Biochemist: The site on this NlpC/P60 family protein mixes greasy side chains with polar groups and exposed backbone. How does a nanobody cover the first while finding hydrogen-bond partners for the rest?

The target is: MQYLGVPYVWGGSSPRGFDCSGLVSYVFAQIGVSLPHSSYSQFGMGTPVSISQLQAGDLVFFTGASHVGIYIGGGQFIHAPHTGDVVKISSLSGYYSSNFAGGRRI

The starting nanobody is: QVQLVESGGGLVRTGGSLRLSCAASGSISRLNFMKWYRQAPGLQREWIATIINPSTIKYASSVEGRFTGSRENEETVYLYLNNLEPEDTAVYYCEVIDILSGEKYWGQGTQVTVSS

Modelled complex:
């Protein structure tokens, strides 16, 4: 099963379709870690991590925690961006670096 | 196409220590979660630890404080078994969950035997 290319679906939390926090909750459930299906709630969990301290598996938040992804190293993260798009890898640059709200280490 | 190989098992006395290794070969992604399990004869496989990155390691309560995980890189993790007791006797397995591919792989296991 592959997450890349899965459609963004508002309220989605399964491989049939994910929203941003749904992807995060689903991925962490695979290792027995329960996270709420809400990016705002996820932003309050774990330990804060600065952009320079990110490690693969840390959560990255944007636009005041309205959006979340999972850091994969190399300045990149996996996320479900928005309706009309699919799960993809994006870089912490441009829009995403300008709108970075914080990191969380679960 | 990923192969996992556990190593480092053996026979040790009560109170002894061992270091287990799990190494992945083949195409494993930068984001993967490596987990340790063990299975004693006649029992179900028991989760022991999950290793996400060098700073993020979760432990089962049964082993917390005695076992320590570590992560060398995307391909290799360790499990340090300290203060071993006969009830720790089991085959120790690693599993990798490759987040980018969605695939799961298991190793064949390494035997740990703790004598009294």
């Amino acid at each position: 099963m592959q997450y890349l290319g899965v459609p963004y679906v508002w309220g989605g939390s399964s491989p049939r379709g994910f929203d941003c926090s749904g992807l995060v909750s689903y991925v962490f459930a695979q290792i027995g870690v329960s996270l709420p299906h809400s990016s705002y709630s996820q932003f309050g969990m774990g330990t804060p991590v600065s952009i320079s301290q990110l490690q693969a598996g840390d959560l990255v938040f944007f636009t005041g925690a309205s959006h979340v992804g999972i850091y994969i190293g190399g300045g990149q993260f996996i996320h479900a961006p928005h309706t009309g798009d699919v799960v993809k890898i994006s870089s912490l640059s441009g829009y995403y670096s300008s709108n970075f709200a914080g990191g969380r280490r679960i | 196409q990923v192969q996992l190989v556990e190593s480092g098992g053996g026979l040790v006395r009560t109170g002894g220590s061992l270091r287990l290794s799990c190494a992945a070969s083949g195409s494993i992604s930068r984001l993967n979660f490596m987990k340790w399990y063990r299975q004693a004869p006649g029992l179900q496989r028991e989760w022991i630890a999950t290793i996400i990155n060098p700073s993020t390691i979760k432990y089962a309560s049964s082993v917390e404080g005695r076992f320590t995980g570590s992560r060398e890189n995307e391909e290799t993790v360790y499990l340090y078994l300290n203060n071993l007791e006969p009830e720790d006797t089991a085959v120790y397995y690693c599993e990798v969950i490759d987040i980018l591919s969605g695939e799961k792989y298991w190793g064949q296991g390494t035997q740990v035997t703790v004598s009294s």

Structural biologist: Every structure and outcome here is computed, and none has been checked by experiment. With each chain numbered sequentially, the binder's CDR1 lies against target A56, I72 and the helix bearing V27 and I31. CDR2 reaches that helix too, along with target Q55, R105 and I106, while CDR3 meets the target's N-terminus.

Biochemist: Relative to the start, would L100Y in CDR3 be expected to raise or lower binding?

Structural biologist: Lower it, most likely. The leucine rests on target I72 and I78. Tyrosine keeps I72, reaches target I89 and forms a backbone hydrogen bond with target Y3, but leaves I78. A flat ring may fit between those isoleucines less well.

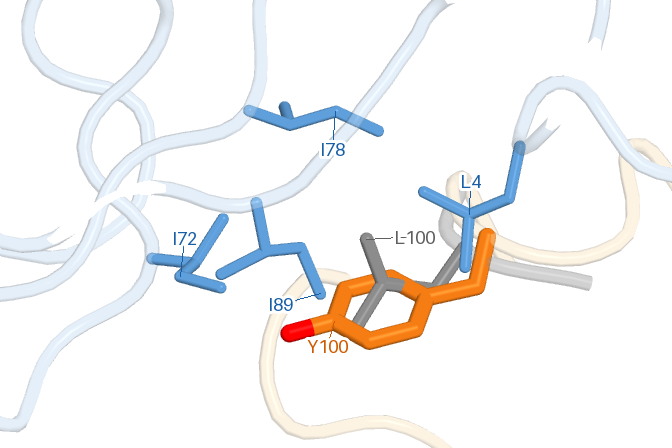
Binder L100Y beside target I72, I78 and I89, with the old side chain gray, the new one orange and target residues blue. The close-ups each come from a single predicted structure, whose polar contacts are dashed; the text follows the consensus of the predictions, so the two can differ.

Biochemist: In which direction does L31F/P54L/S55T push binding?

Structural biologist: Sharply downward in the prediction, with no reliable placement of the binder. Beforehand, binder L31 sits against target A56 and I72, P54 grazes target Q55, and S55 hydrogen-bonds to target Q55 and R105. Added bulk could crowd any of these spots.

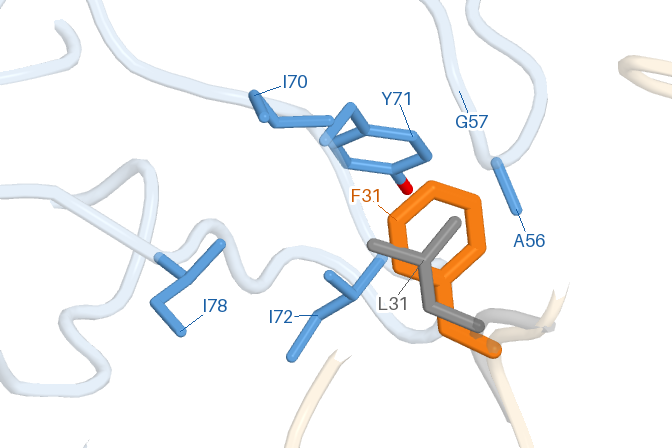
Binder L31F near target A56, I70 and I72.

Biochemist: What does S101R in CDR3 do to binding?

Structural biologist: It strengthens predicted binding and becomes the running best. The serine's backbone hydrogen bond to target Q2 disappears, and arginine only brushes target M1 and Q2. Elsewhere, binder N53 gains a hydrogen bond to target D58, while binder K35 and E103 lose contacts. The local contacts don't explain the gain.

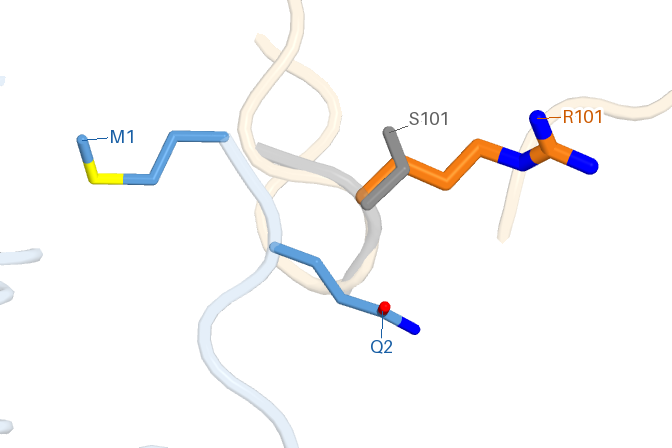
Binder S101R near target M1 and Q2.

Biochemist: Would N53W in CDR2 be expected to raise or lower binding?

Structural biologist: Lower it greatly, and the binder's position becomes uncertain. Asparagine lies against target Q55 and hydrogen-bonds to target D58 and the A56 backbone. Tryptophan is probably too large to reproduce that polar fit.

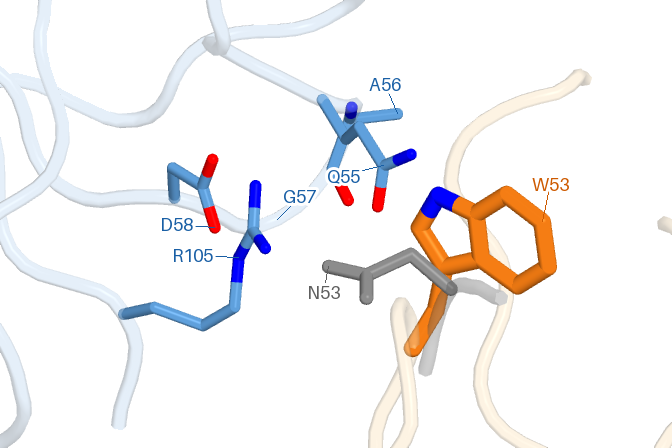
Binder N53W near target Q55, A56 and D58.

Biochemist: Which way does T56S, also in CDR2, push binding?

Structural biologist: Upward, by prediction, so it is carried forward. Threonine only skims target R105 and I106, whereas serine settles against R105, although binder I97 loses contact with target Q30. Dropping the methyl group may let the loop approach more closely.

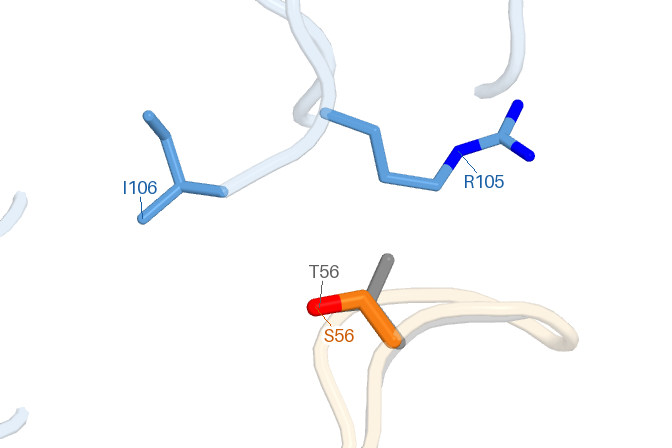
Binder T56S beside target R105 and I106.

Biochemist: What does I28L/P54A/R101Y do?

Structural biologist: It strengthens modelled binding and gives a new running best. Binder position 28 has no lasting target contact either way, and Y101 merely grazes target Q2. Binder P54 lay against target Q55, and alanine now hydrogen-bonds to it through its backbone. Replacing proline frees a backbone NH, which could help, but the credit belongs to the set.

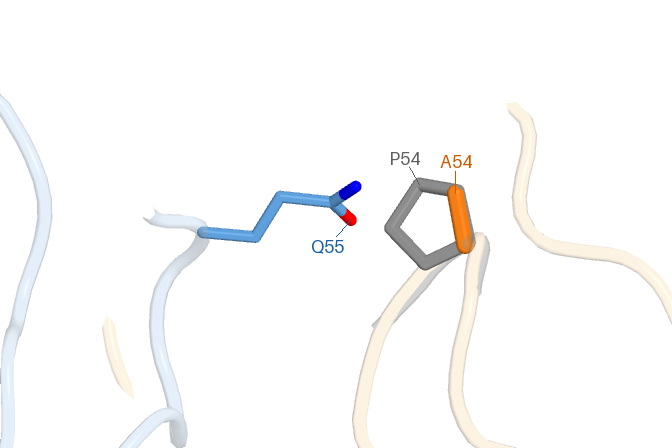
Binder P54A beside target Q55.

Biochemist: Relative to the running best, should R30L in CDR1 raise or lower binding?

Structural biologist: Lower it, most likely. Arginine lays its stalk on target I72 and hydrogen-bonds to target Q76 and the G73 backbone. Leucine has no polar tip and makes only glancing contact with target A56 and I72.

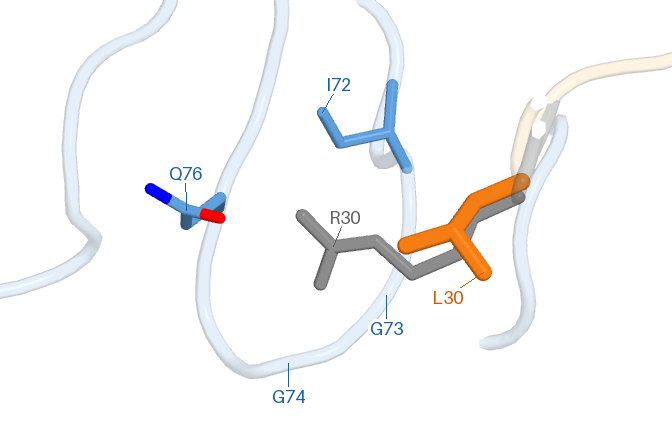
Binder R30L near target I72, G73 and Q76.

Biochemist: In which direction does F33M/N53V/I99F push binding?

Structural biologist: Steeply downward, and the modelled binder sits differently. Binder F33 covered target V27 and I31, but methionine just brushes target Q30. Valine loses the contacts of binder N53. Binder residue 99 leaves its packing on target Y3 and V27 for Q30 and I31, with backbone hydrogen bonds to Q2 and Y3. No single substitution can be blamed.

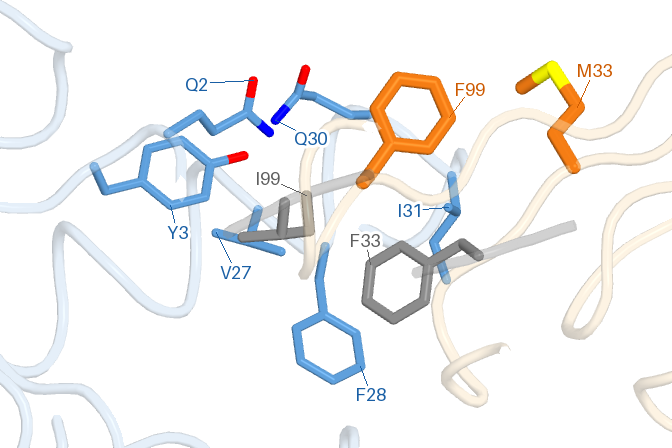
Binder I99F and F33M near target Y3, V27, Q30 and I31.

Biochemist: What does L31I in CDR1 do to binding?

Structural biologist: It weakens predicted binding greatly. Leucine contacts target A56, I70 and I72, and its isomer misses I70. Binder R30 also loses its bond to target G73, and binder L100 leaves target I72. Branching next to the backbone may shorten the reach and disturb the neighbors.

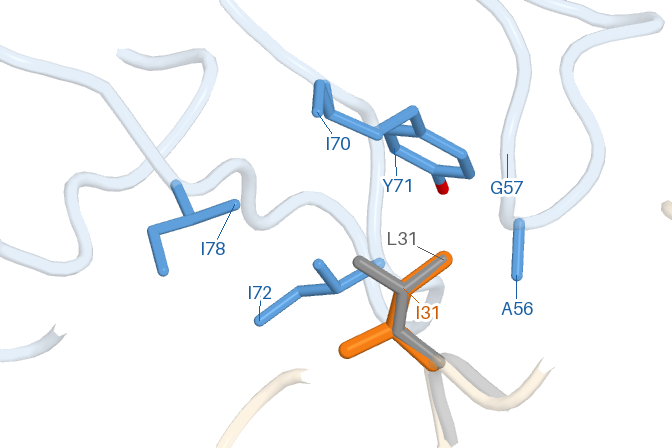
Binder L31I near target A56, I70 and I72.

Biochemist: Would R30K be expected to raise or lower binding?

Structural biologist: Lower it, and by a lot. Lysine keeps the charge but loses the hydrogen bonds to target G73 and Q76, only skimming A56 and I72. Binder L100 comes off target I72 too. Taken with the leucine result, this suggests that arginine's long reach and broad hydrogen-bonding tip matter.

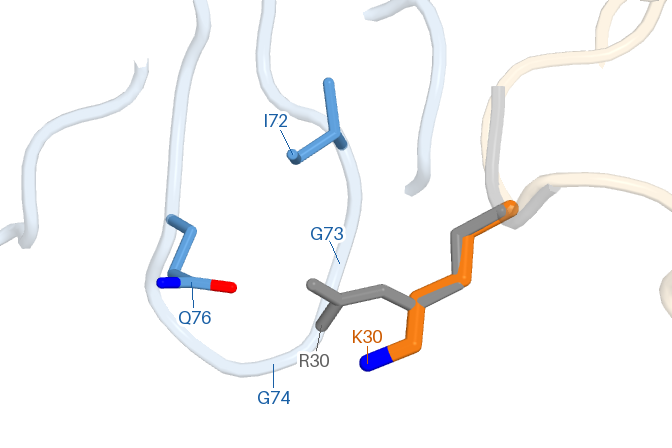
Binder R30K near target I72, G73 and Q76.

Biochemist: Which way does N53Q push binding?

Structural biologist: Far downward, in the model. Glutamine still hydrogen-bonds to target A56 and D58, but rests on target R105 instead of Q55. Binder R30 loses its bonds to target G73 and Q76, and binder A54 its bond to Q55. The extra methylene seems to preserve the local bonds by displacing the surrounding loops.

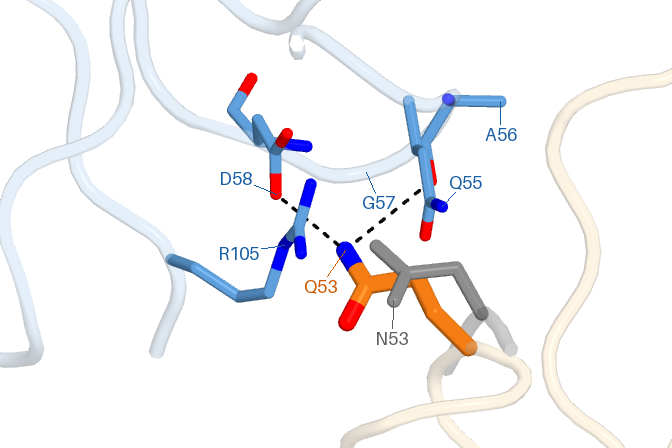
Binder N53Q near target Q55, A56, D58 and R105.

Biochemist: What does L28I/S56T/Y101S do?

Structural biologist: It weakens predicted binding substantially. Binder position 28 still lacks a steady contact, threonine 56 eases off target R105, and serine 101 just grazes the target's N-terminus, as tyrosine did. Binder N53 loses its bond to target D58. This design restores starting residues and keeps only A54, so that alanine appears insufficient alone.

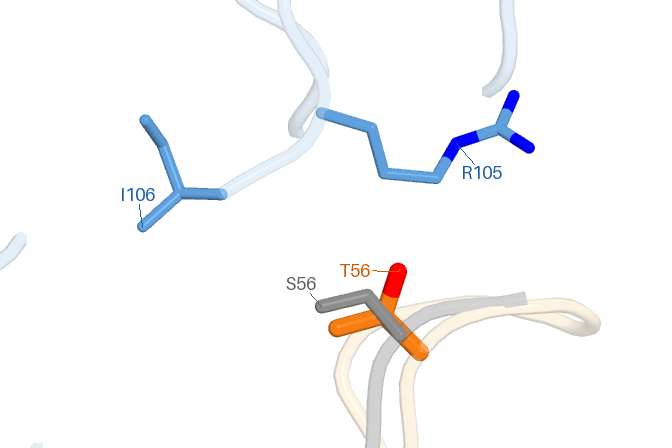
Binder S56T beside target R105 and I106.

Biochemist: Should F33V in CDR1 raise or lower binding?

Structural biologist: Lower it, most likely. The ring spans target V27 and I31, while valine reaches only I31. Binder T50 also loses target I31, and binder L100 loses target I72. The smaller side chain probably leaves the helix underpacked.

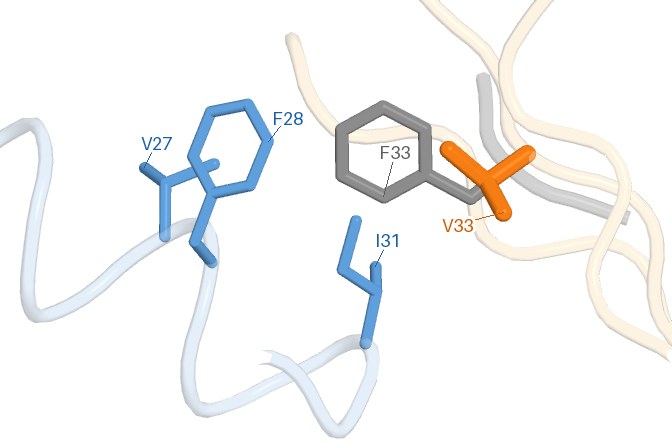
Binder F33V near target V27, F28 and I31.

Biochemist: In which direction does Y101L push binding?

Structural biologist: Nowhere; predicted binding stays about level, and tyrosine is kept. Either side chain only brushes target Q2, so the ring seems dispensable.

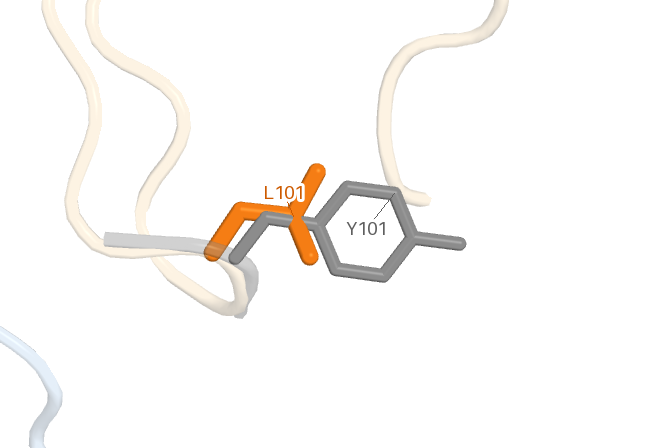
Binder Y101L, with no target residue close enough to draw.

Biochemist: What does T50L in CDR2 do to binding?

Structural biologist: It strengthens computed binding and joins the running best. Both residues contact target I31, but leucine offers a larger, wholly nonpolar surface, which plausibly suits an isoleucine better. Binder I97 now reaches target I31 too, although binder L31 loses target A56 and binder F33 loses target V27.

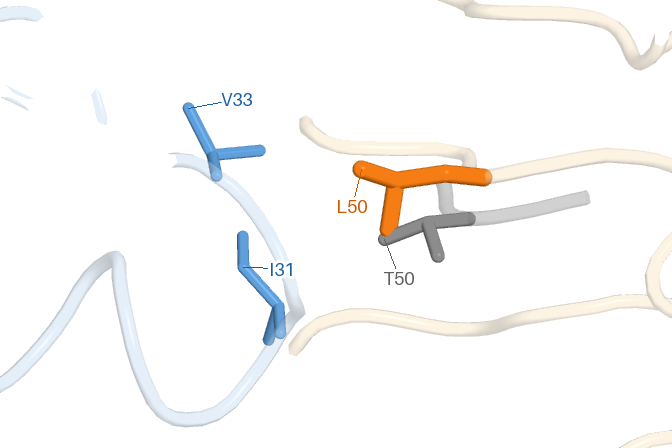
Binder T50L beside target I31 and V33.

Biochemist: Would I97V in CDR3 be expected to raise or lower binding?

Structural biologist: Neither; binding would likely be unchanged, and isoleucine stays. Valine still reaches target I31, so the extra carbon apparently adds little.

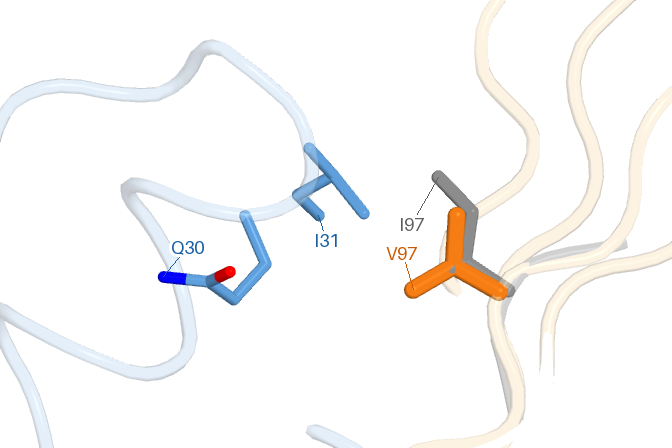
Binder I97V near target Q30 and I31.

Biochemist: Which way does I52H/I97L/G102L push binding?

Structural biologist: Strongly downward in the prediction, leaving no trustworthy arrangement of the complex. Binder I52 and I97 both lay against target I31, and G102 skimmed target Q2. A polar histidine could spoil that greasy cluster, or losing glycine could strain CDR3, but the effects can't be separated.

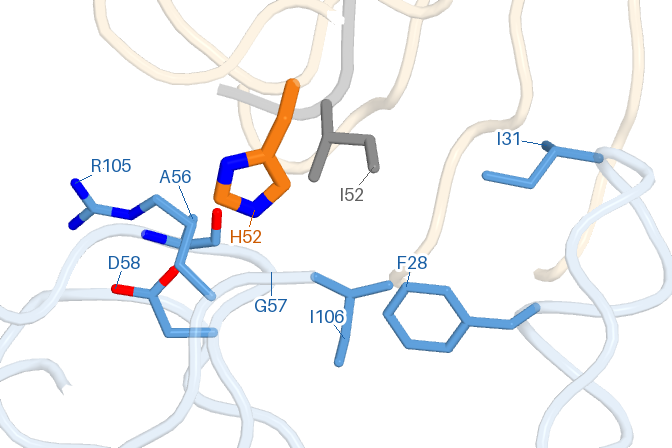
Binder I52H near target F28, I31 and D58.

Biochemist: What does L31V do to binding?

Structural biologist: It weakens predicted binding severely. Valine keeps target I72 but trades I70 for A56. Binder R30 loses its bond to target G73, and binder I99 leaves target Y3. New contacts from binder F33 and Y101 don't compensate. As with isoleucine, branching beside the backbone seems to put target I70 out of reach.

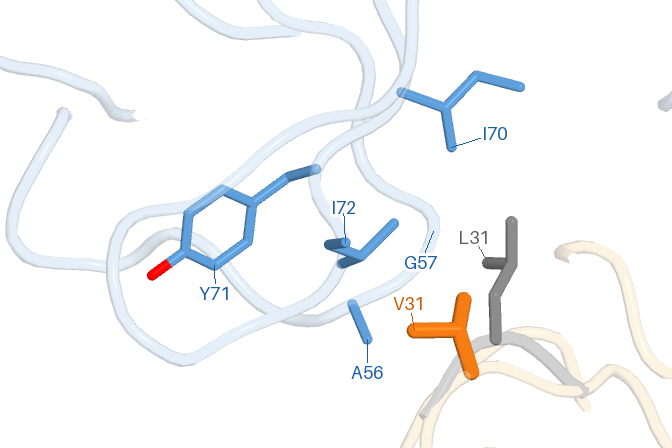
Binder L31V near target A56, I70 and I72.

Biochemist: Which design comes out best overall?

Structural biologist: The one carrying I28L/T50L/P54A/T56S/S101Y. It is predicted to bind far better than the start, with a confidently modelled interface.

Its sequence is: QVQLVESGGGLVRTGGSLRLSCAASGSLSRLNFMKWYRQAPGLQREWIALIINASSIKYASSVEGRFTGSRENEETVYLYLNNLEPEDTAVYYCEVIDILYGEKYWGQGTQVTVSS

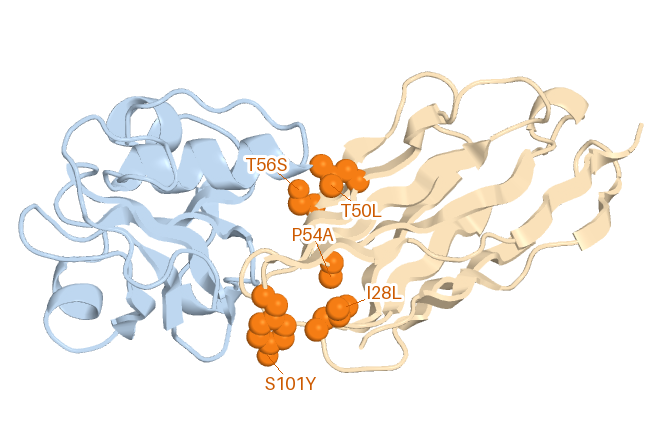
The whole final complex, with the target pale blue, the binder pale orange and side chains that differ from the start as orange spheres.

Biochemist: So what does this target want from a binder?

Structural biologist: The predictions favor a nonpolar cluster around target I31, made of binder F33, L50, I52 and isoleucine or valine at 97, with K35 bonding to the target backbone there. They favor leucine at binder 31 against target I70 and I72, and at 100 against I72, with binder I99 covering target Y3 and V27.

For the polar groups, they favor arginine at binder 30, reaching target G73 and Q76, and asparagine at 53, bridging target A56 and D58. Small residues at binder 54 to 56 suit target Q55, R105 and I106, though only serine 56 is supported by a lone substitution. Binder 101 accepts tyrosine or leucine.

They disfavor isoleucine or valine at binder 31, lysine or leucine at 30, a longer or bulkier residue at 53, valine at 33 and tyrosine at 100. Even chemically similar replacements can be costly here, apparently because exact reach and shape matter.